The site targeted here poses a problem in mixed chemistry. Its helices present greasy side chains (phenylalanine, methionine and leucine) alongside small alanines and serines, several acids and a lysine. A binder has to cover the nonpolar surface while accommodating the polar and charged groups around it.

The target is a Rho termination factor-like N-terminal domain-containing protein from Pseudanabaena sp. PCC 7367: MAEIKHYREFLLNQEREVFLAGMRGQIPLEQAMHQLAETKSALASLRDRLVMLNIRQLKQLAVGSGIRYYSRLRKAELIEALAG

The starting binder is a nanobody: QVQLVESGGGLVQAGGSLRLSCAASGYTAGIHLTGWFRQAPGKEREGVAAMDLDTGLTLYADSVKGRFTISRDKGKNTVYLQMDSLKPEDTATYYCAAIIITGGGKLYEQWGQGTQVTVSS

Folding the sequences together gives this model.
């Protein structure tokens, strides 16, 4: 449960770090572009898995991820909060 | 299926300018990253500029910073490379490329055919 929030935060941090490395010339631009693509792919895959869950399952993940006021959120809003 | 078509290459004198275009068609909603690459004879291909289409953030190779600008026209599914203060060293075939992400997070790359840029001294 907390693993999804942690994994998402890891991916977002990785995205940020790759972009900065590319800006600083620390890695070639083609490499930065491919690494960004992999991170975006992982985030999209996470979103697709969440879309397959019902509202009850999504609310359980929201509790485990520390999302407040989750009972007021619609499915799409829950998915956005968990993935994005 | 995404198709990319470059245009705008040509012959120009040093100090001149060119604007390259990369028109995308097909499944353009799946394009998340786009970039310009170049390859001169006998050299390895190198990245020139890239744009993250989700955030609008841009990257440039050090050799072109301050001279080249990548931009987009969202309504036309077109990405541009404005090349100013051109040098003979910029002579190359220029390619646009896109990173497409489909359902399930699957990745693939699409490349254009290339357009020649020749900068004479």

Residues are numbered sequentially along each chain, without an antibody numbering scheme. All structures and binding outcomes here are computed, and none is measured. Each candidate is made from the best design so far and compared with it.

## Candidate 1: L33W/G103K

Binding-wise, the L33W/G103K variant is predicted to be severely impaired. In CDR1, the binder's L33 lies against target M33, L36, A37 and K40, while G103 in CDR3 grazes target D48. The variant has no reliable pose. Tryptophan may overfill the leucine's space, but the edits cannot be separated here.

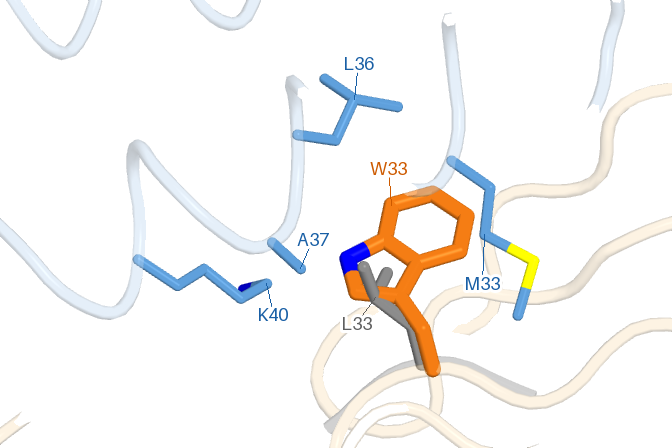
L33W beside target M33, L36, A37 and K40, with the old side chain gray, the new one orange and target residues blue. Dashes in these pictures mark polar contacts in a single prediction; some don't hold up in repeat predictions, and the text doesn't count them.

## Candidate 2: L59W/I101Y

The L59W/I101Y variant is expected to bind far less tightly than the best design so far. The binder's L59, in CDR2, covers target F19, G22, M23 and L29, and I101, in CDR3, rests on target K40 and S41. No dependable pose emerges, perhaps because the larger rings crowd these surfaces.

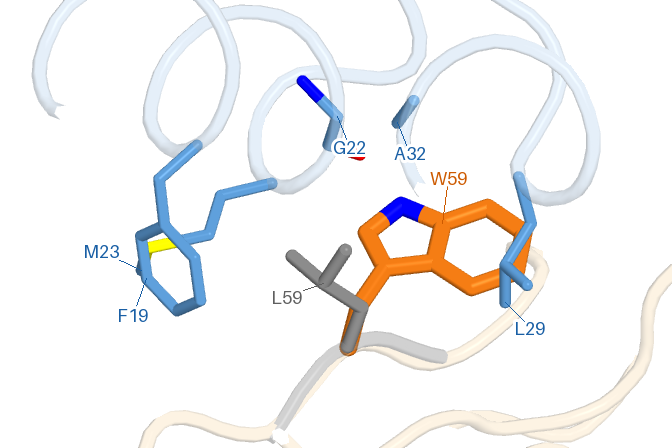
L59W, overlaid on the earlier pose, near target F19, G22, M23 and L29.

## Candidate 3: T34L/I101Y

The binder with T34L/I101Y should bind much less avidly, according to the model. Its original T34, in CDR1, only brushes target M33. Leucine adds bulk and removes branching next to the backbone, which might disturb the nanobody itself. With no trustworthy pose, either edit could be responsible.

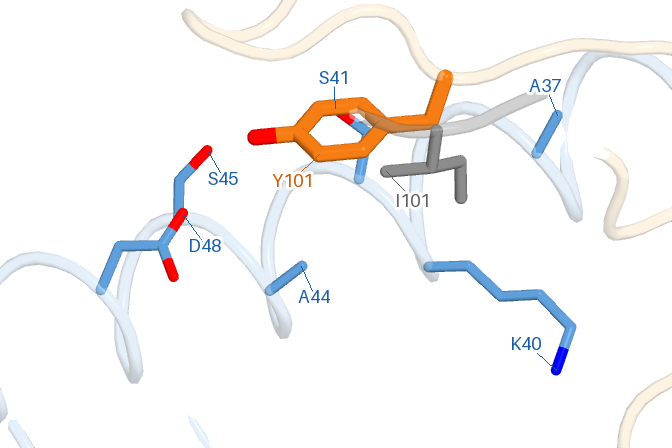
I101Y near target A37, K40, S41 and A44.

## Candidate 4: L59F/G105A

Predicted binding is impaired for L59F/G105A. The binder's F59 trades target M23 for L36. In CDR3, A105 retains glycine's backbone hydrogen bond to target S41 and adds contact with S45. However, hydrogen bonds from binder G104 to target D48 and binder E109 to target H34 disappear, possibly outweighing the added packing.

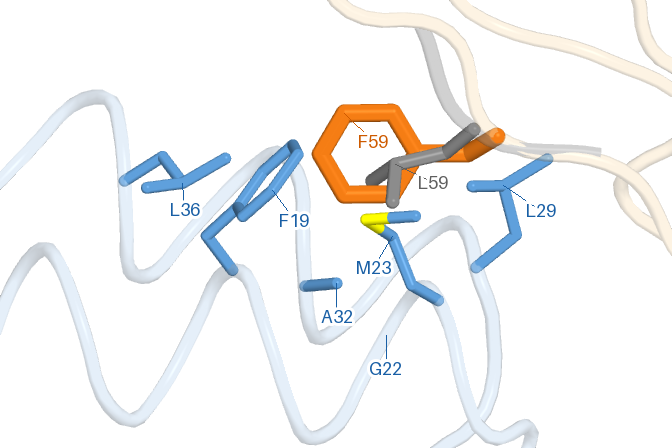
L59F among target F19, G22, M23, L29 and L36.

## Candidate 5: L33V/G105V

The L33V/G105V variant is modelled as binding far less tightly, with no convincing pose. Valine shortens the binder's reach toward target M33 and L36, and at position 105 it may restrict the backbone that bonds to target S41.

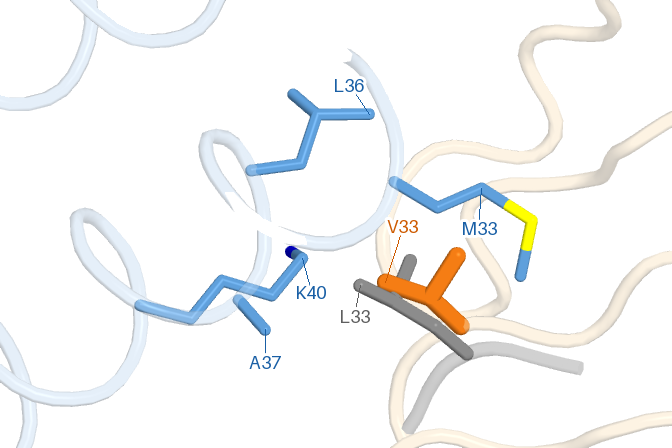
L33V beside target M33, L36, A37 and K40.

## Candidate 6: D52Q/L107G

With D52Q/L107G, the binder is expected to hold the target much less avidly. Its D52, in CDR2, forms a salt bridge with target K40, although it sits near the like-charged target E15. Its L107, in CDR3, covers target A37, E38 and S41. Removing both the charge and that nonpolar cover plausibly explains why no firm pose is found.

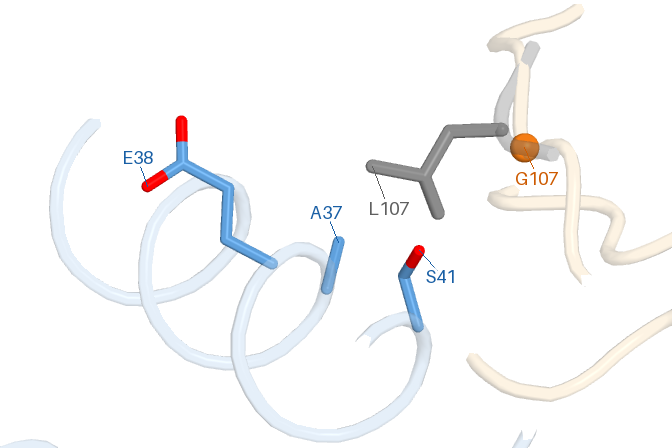
L107G, overlaid on the earlier pose, opposite target A37, E38 and S41.

## Candidate 7: G35S/G104A

Binding is computed to be badly impaired for G35S/G104A. The binder's G35, in CDR1, skims target M33, and G104 bonds through its backbone to target D48. Glycine permits close approaches and unusual turns, so even small side chains may interfere, though no reliable pose is available to show this.

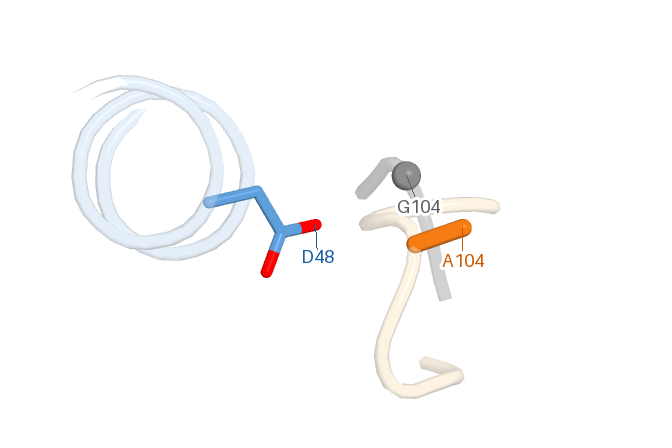
G104A near target D48.

## Candidate 8: L59M/I101T

The L59M/I101T variant is predicted to bind less tightly. The binder's M59 keeps leucine's partners, but the smaller, more polar T101 loses steady contact with target K40 and S41. Binder G104 also releases target D48. These losses suggest, without proving, that the cost arises in CDR3.

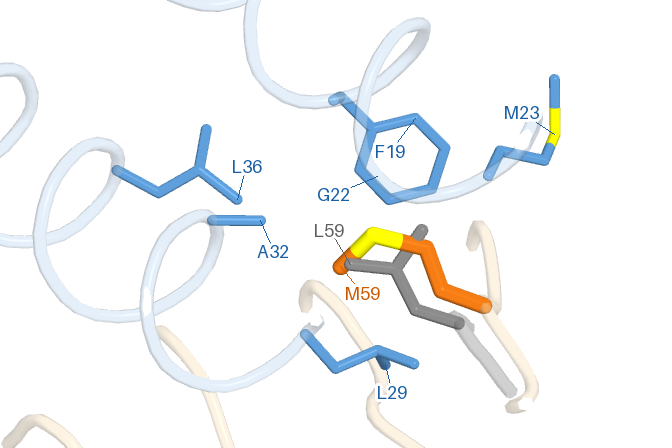
L59M among target F19, G22, M23 and L29.

## Candidate 9: I101Y/L107H

The model suggests that the I101Y/L107H binder should bind less avidly. Y101 still lies against target K40 and S41 and adds a hydrogen bond to the backbone of target A37. H107 keeps target A37 and E38 and hydrogen-bonds to S41. The contacts do not explain the decline, although burying polar groups can cost more than their new bonds repay.

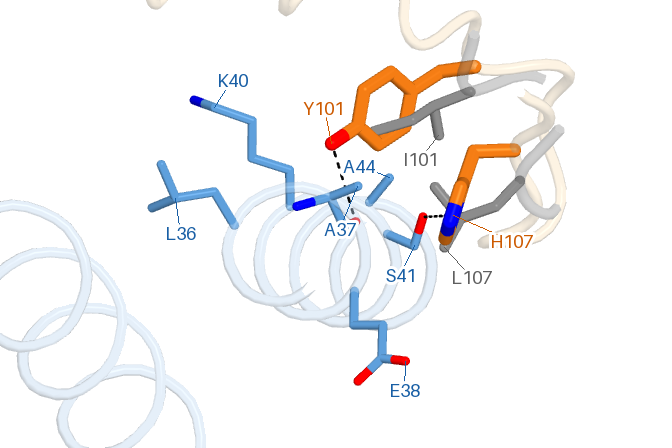
I101Y and L107H beside target A37, E38, K40 and S41.

## Candidate 10: D52P/I101Q

For L33's neighboring loops, the D52P/I101Q edits leave predicted binding severely impaired, and the pose is unresolved. Proline removes the binder's charge facing target K40 and constrains CDR2, while glutamine makes position 101 polar. Either could undermine the grip around that lysine.

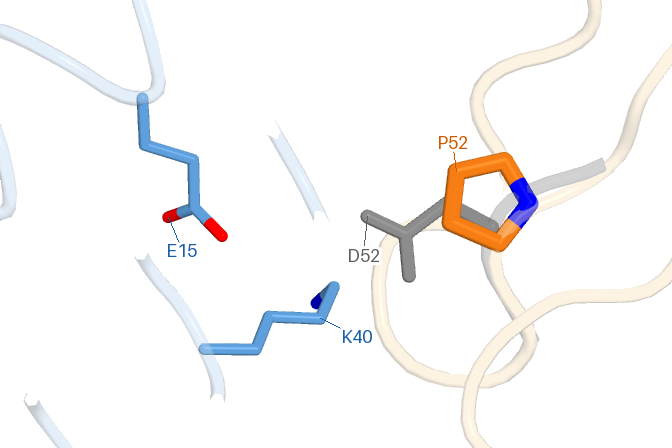
D52P, overlaid on the earlier pose, near target E15 and K40.

## Candidate 11: L33F/L107I

The L33F/L107I variant is expected to bind less tightly. The binder's F33 loses target M33, and I107 loses target S41. Binder I99 picks up target M33, but binder A50 leaves target L29, G104 leaves target D48, and E109 approaches the like-charged target E30. Such scattered changes suggest a shifted fit.

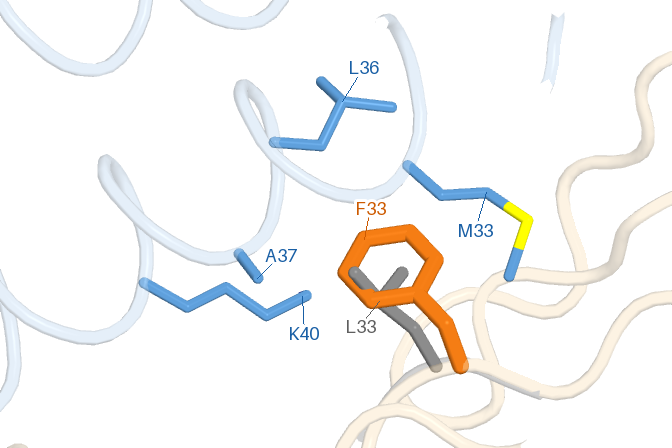
L33F beside target M33, L36, A37 and K40.

## Candidate 12: L33Q/G103R

The binder with L33Q/G103R should bind far less avidly in the model, which finds no credible pose. Arginine could in principle pair with target D48, but glutamine puts a polar amide against the greasy target M33 and L36. Every replacement of binder L33 has fared poorly, though always alongside another edit.

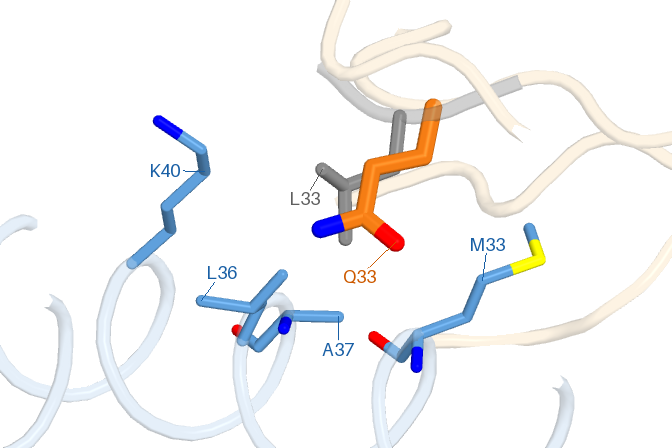
L33Q beside target M33, L36, A37 and K40.

## Candidate 13: L59F/A97S

Binding-wise, L59F/A97S is predicted to be essentially unchanged, and it is not kept. The binder's F59 again swaps target M23 for L36. In CDR3, S97 grazes target M33, where alanine had no steady contact. Binder I99 gains target M33 and G104 bonds to target S45, while E109 nears the acidic target E30. Phenylalanine thus seems tolerable at 59 in this pairing.

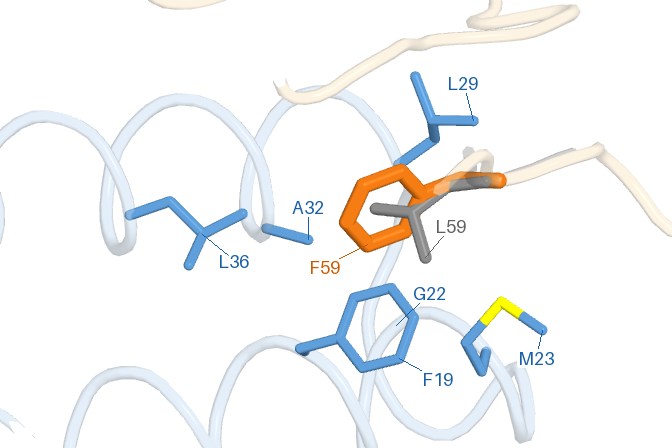
L59F among target F19, G22, M23, L29 and L36.

## Candidate 14: D52Y/L59E

The D52Y/L59E variant is computed to bind far less tightly and has no dependable pose. It removes the binder's D52 salt bridge to target K40 and places an acid against target F19, M23 and L29, where shedding water would probably be costly.

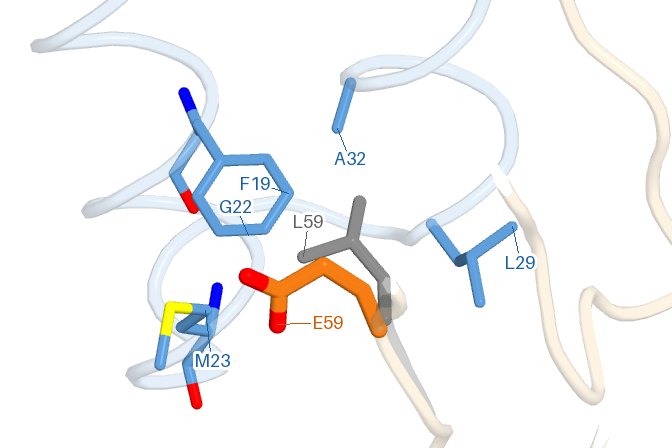
L59E, overlaid on the earlier pose, near target F19, G22, M23 and L29.

## Candidate 15: T55K/L107I

The binder with T55K/L107I is predicted to bind more avidly and becomes the best design so far. In CDR2, T55 had no steady contact, whereas K55 forms a salt bridge with target E15, possibly offsetting that acid's repulsion of binder D52. I107 retains target A37, E38 and S41. Binder I101 gains target A37, G104 switches from target D48 to S45, and A50 loses target L29. The lysine is a plausible cause, but is never tested alone.

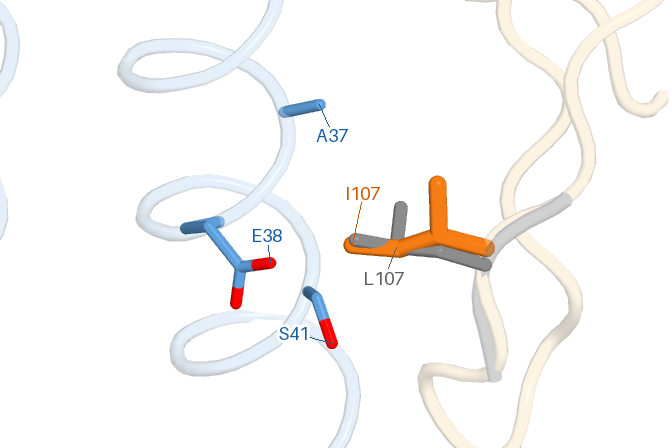
L107I against target A37, E38 and S41.

## Candidate 16: G103K/G105L

Modelled binding is about unchanged for G103K/G105L, so neither edit is retained. The binder's G103 brushed target A44 and D48, but K103 finds no steady partner. L105 preserves the backbone bond to target S41 and adds packing against A44 and S45, while binder G104 loses its bond to target S45. Gains and losses may cancel.

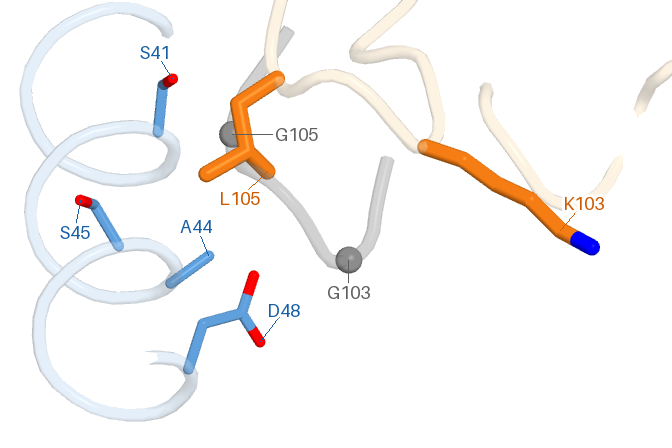
G105L and G103K near target S41, A44, S45 and D48.

## Candidate 17: T34V/A50V

The T34V/A50V variant is expected to bind more tightly, and both edits carry forward. In CDR2, the binder's A50 touched only target M33, whereas V50 also reaches L29, plausibly filling a nonpolar gap. V34 just brushes target M33, as threonine did, and preserves the branched shape that leucine lacked. Binder E109 also gains packing against target H34.

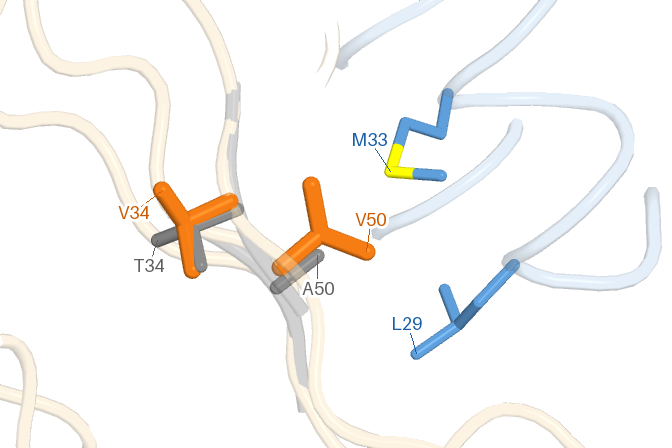
A50V and T34V beside target L29 and M33.

## Candidate 18: V50N/L59Y

With V50N/L59Y, the binder should bind much less avidly, and the model settles on no reliable pose. Both edits bring polar groups to the greasy surface around target L29, where binder V50 and L59 had supplied hydrocarbon. Neither is kept.

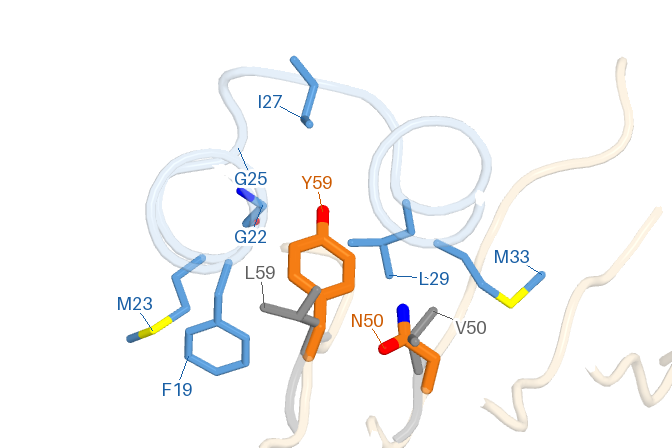
L59Y and V50N, overlaid on the earlier pose, near target F19, M23, L29 and M33.

## The resulting design

The overall best is candidate 17, carrying T34V/A50V/T55K/L107I: QVQLVESGGGLVQAGGSLRLSCAASGYTAGIHLVGWFRQAPGKEREGVAVMDLDKGLTLYADSVKGRFTISRDKGKNTVYLQMDSLKPEDTATYYCAAIIITGGGKIYEQWGQGTQVTVSS

It is predicted to bind far better than the starting nanobody, with moderate confidence in its interface.

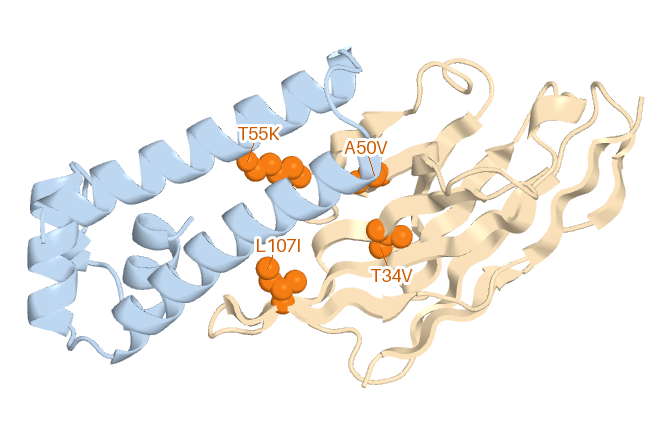
The final complex, with the target pale blue, the binder pale orange and the changed side chains as orange spheres.

## What this target wants

Because the edits come in pairs, preferences at single positions remain inferences. The predictions favor moderately sized aliphatic side chains over the target's greasy surface: binder L33, V50, L57 and L59 together cover target F19, M23, L29, M33 and L36, with framework F37 also against M33. In CDR3, isoleucines at 99, 101 and 107 suit the stretch around target A37 and S41.

Around this core, the predictions favor matched charges: binder D52 and D54 facing target K40, K55 facing target E15, and framework R45 facing target E30. They also favor keeping the backbone bonds from binder G104 and G105 to target S45 and S41, with some room for a side chain at 105.

They disfavor replacing binder L33, D52 or I101, stripping the side chain from 107, and putting polar groups at 50 or 59. Extra bulk or hydrogen bonds alone do not ensure better predicted binding.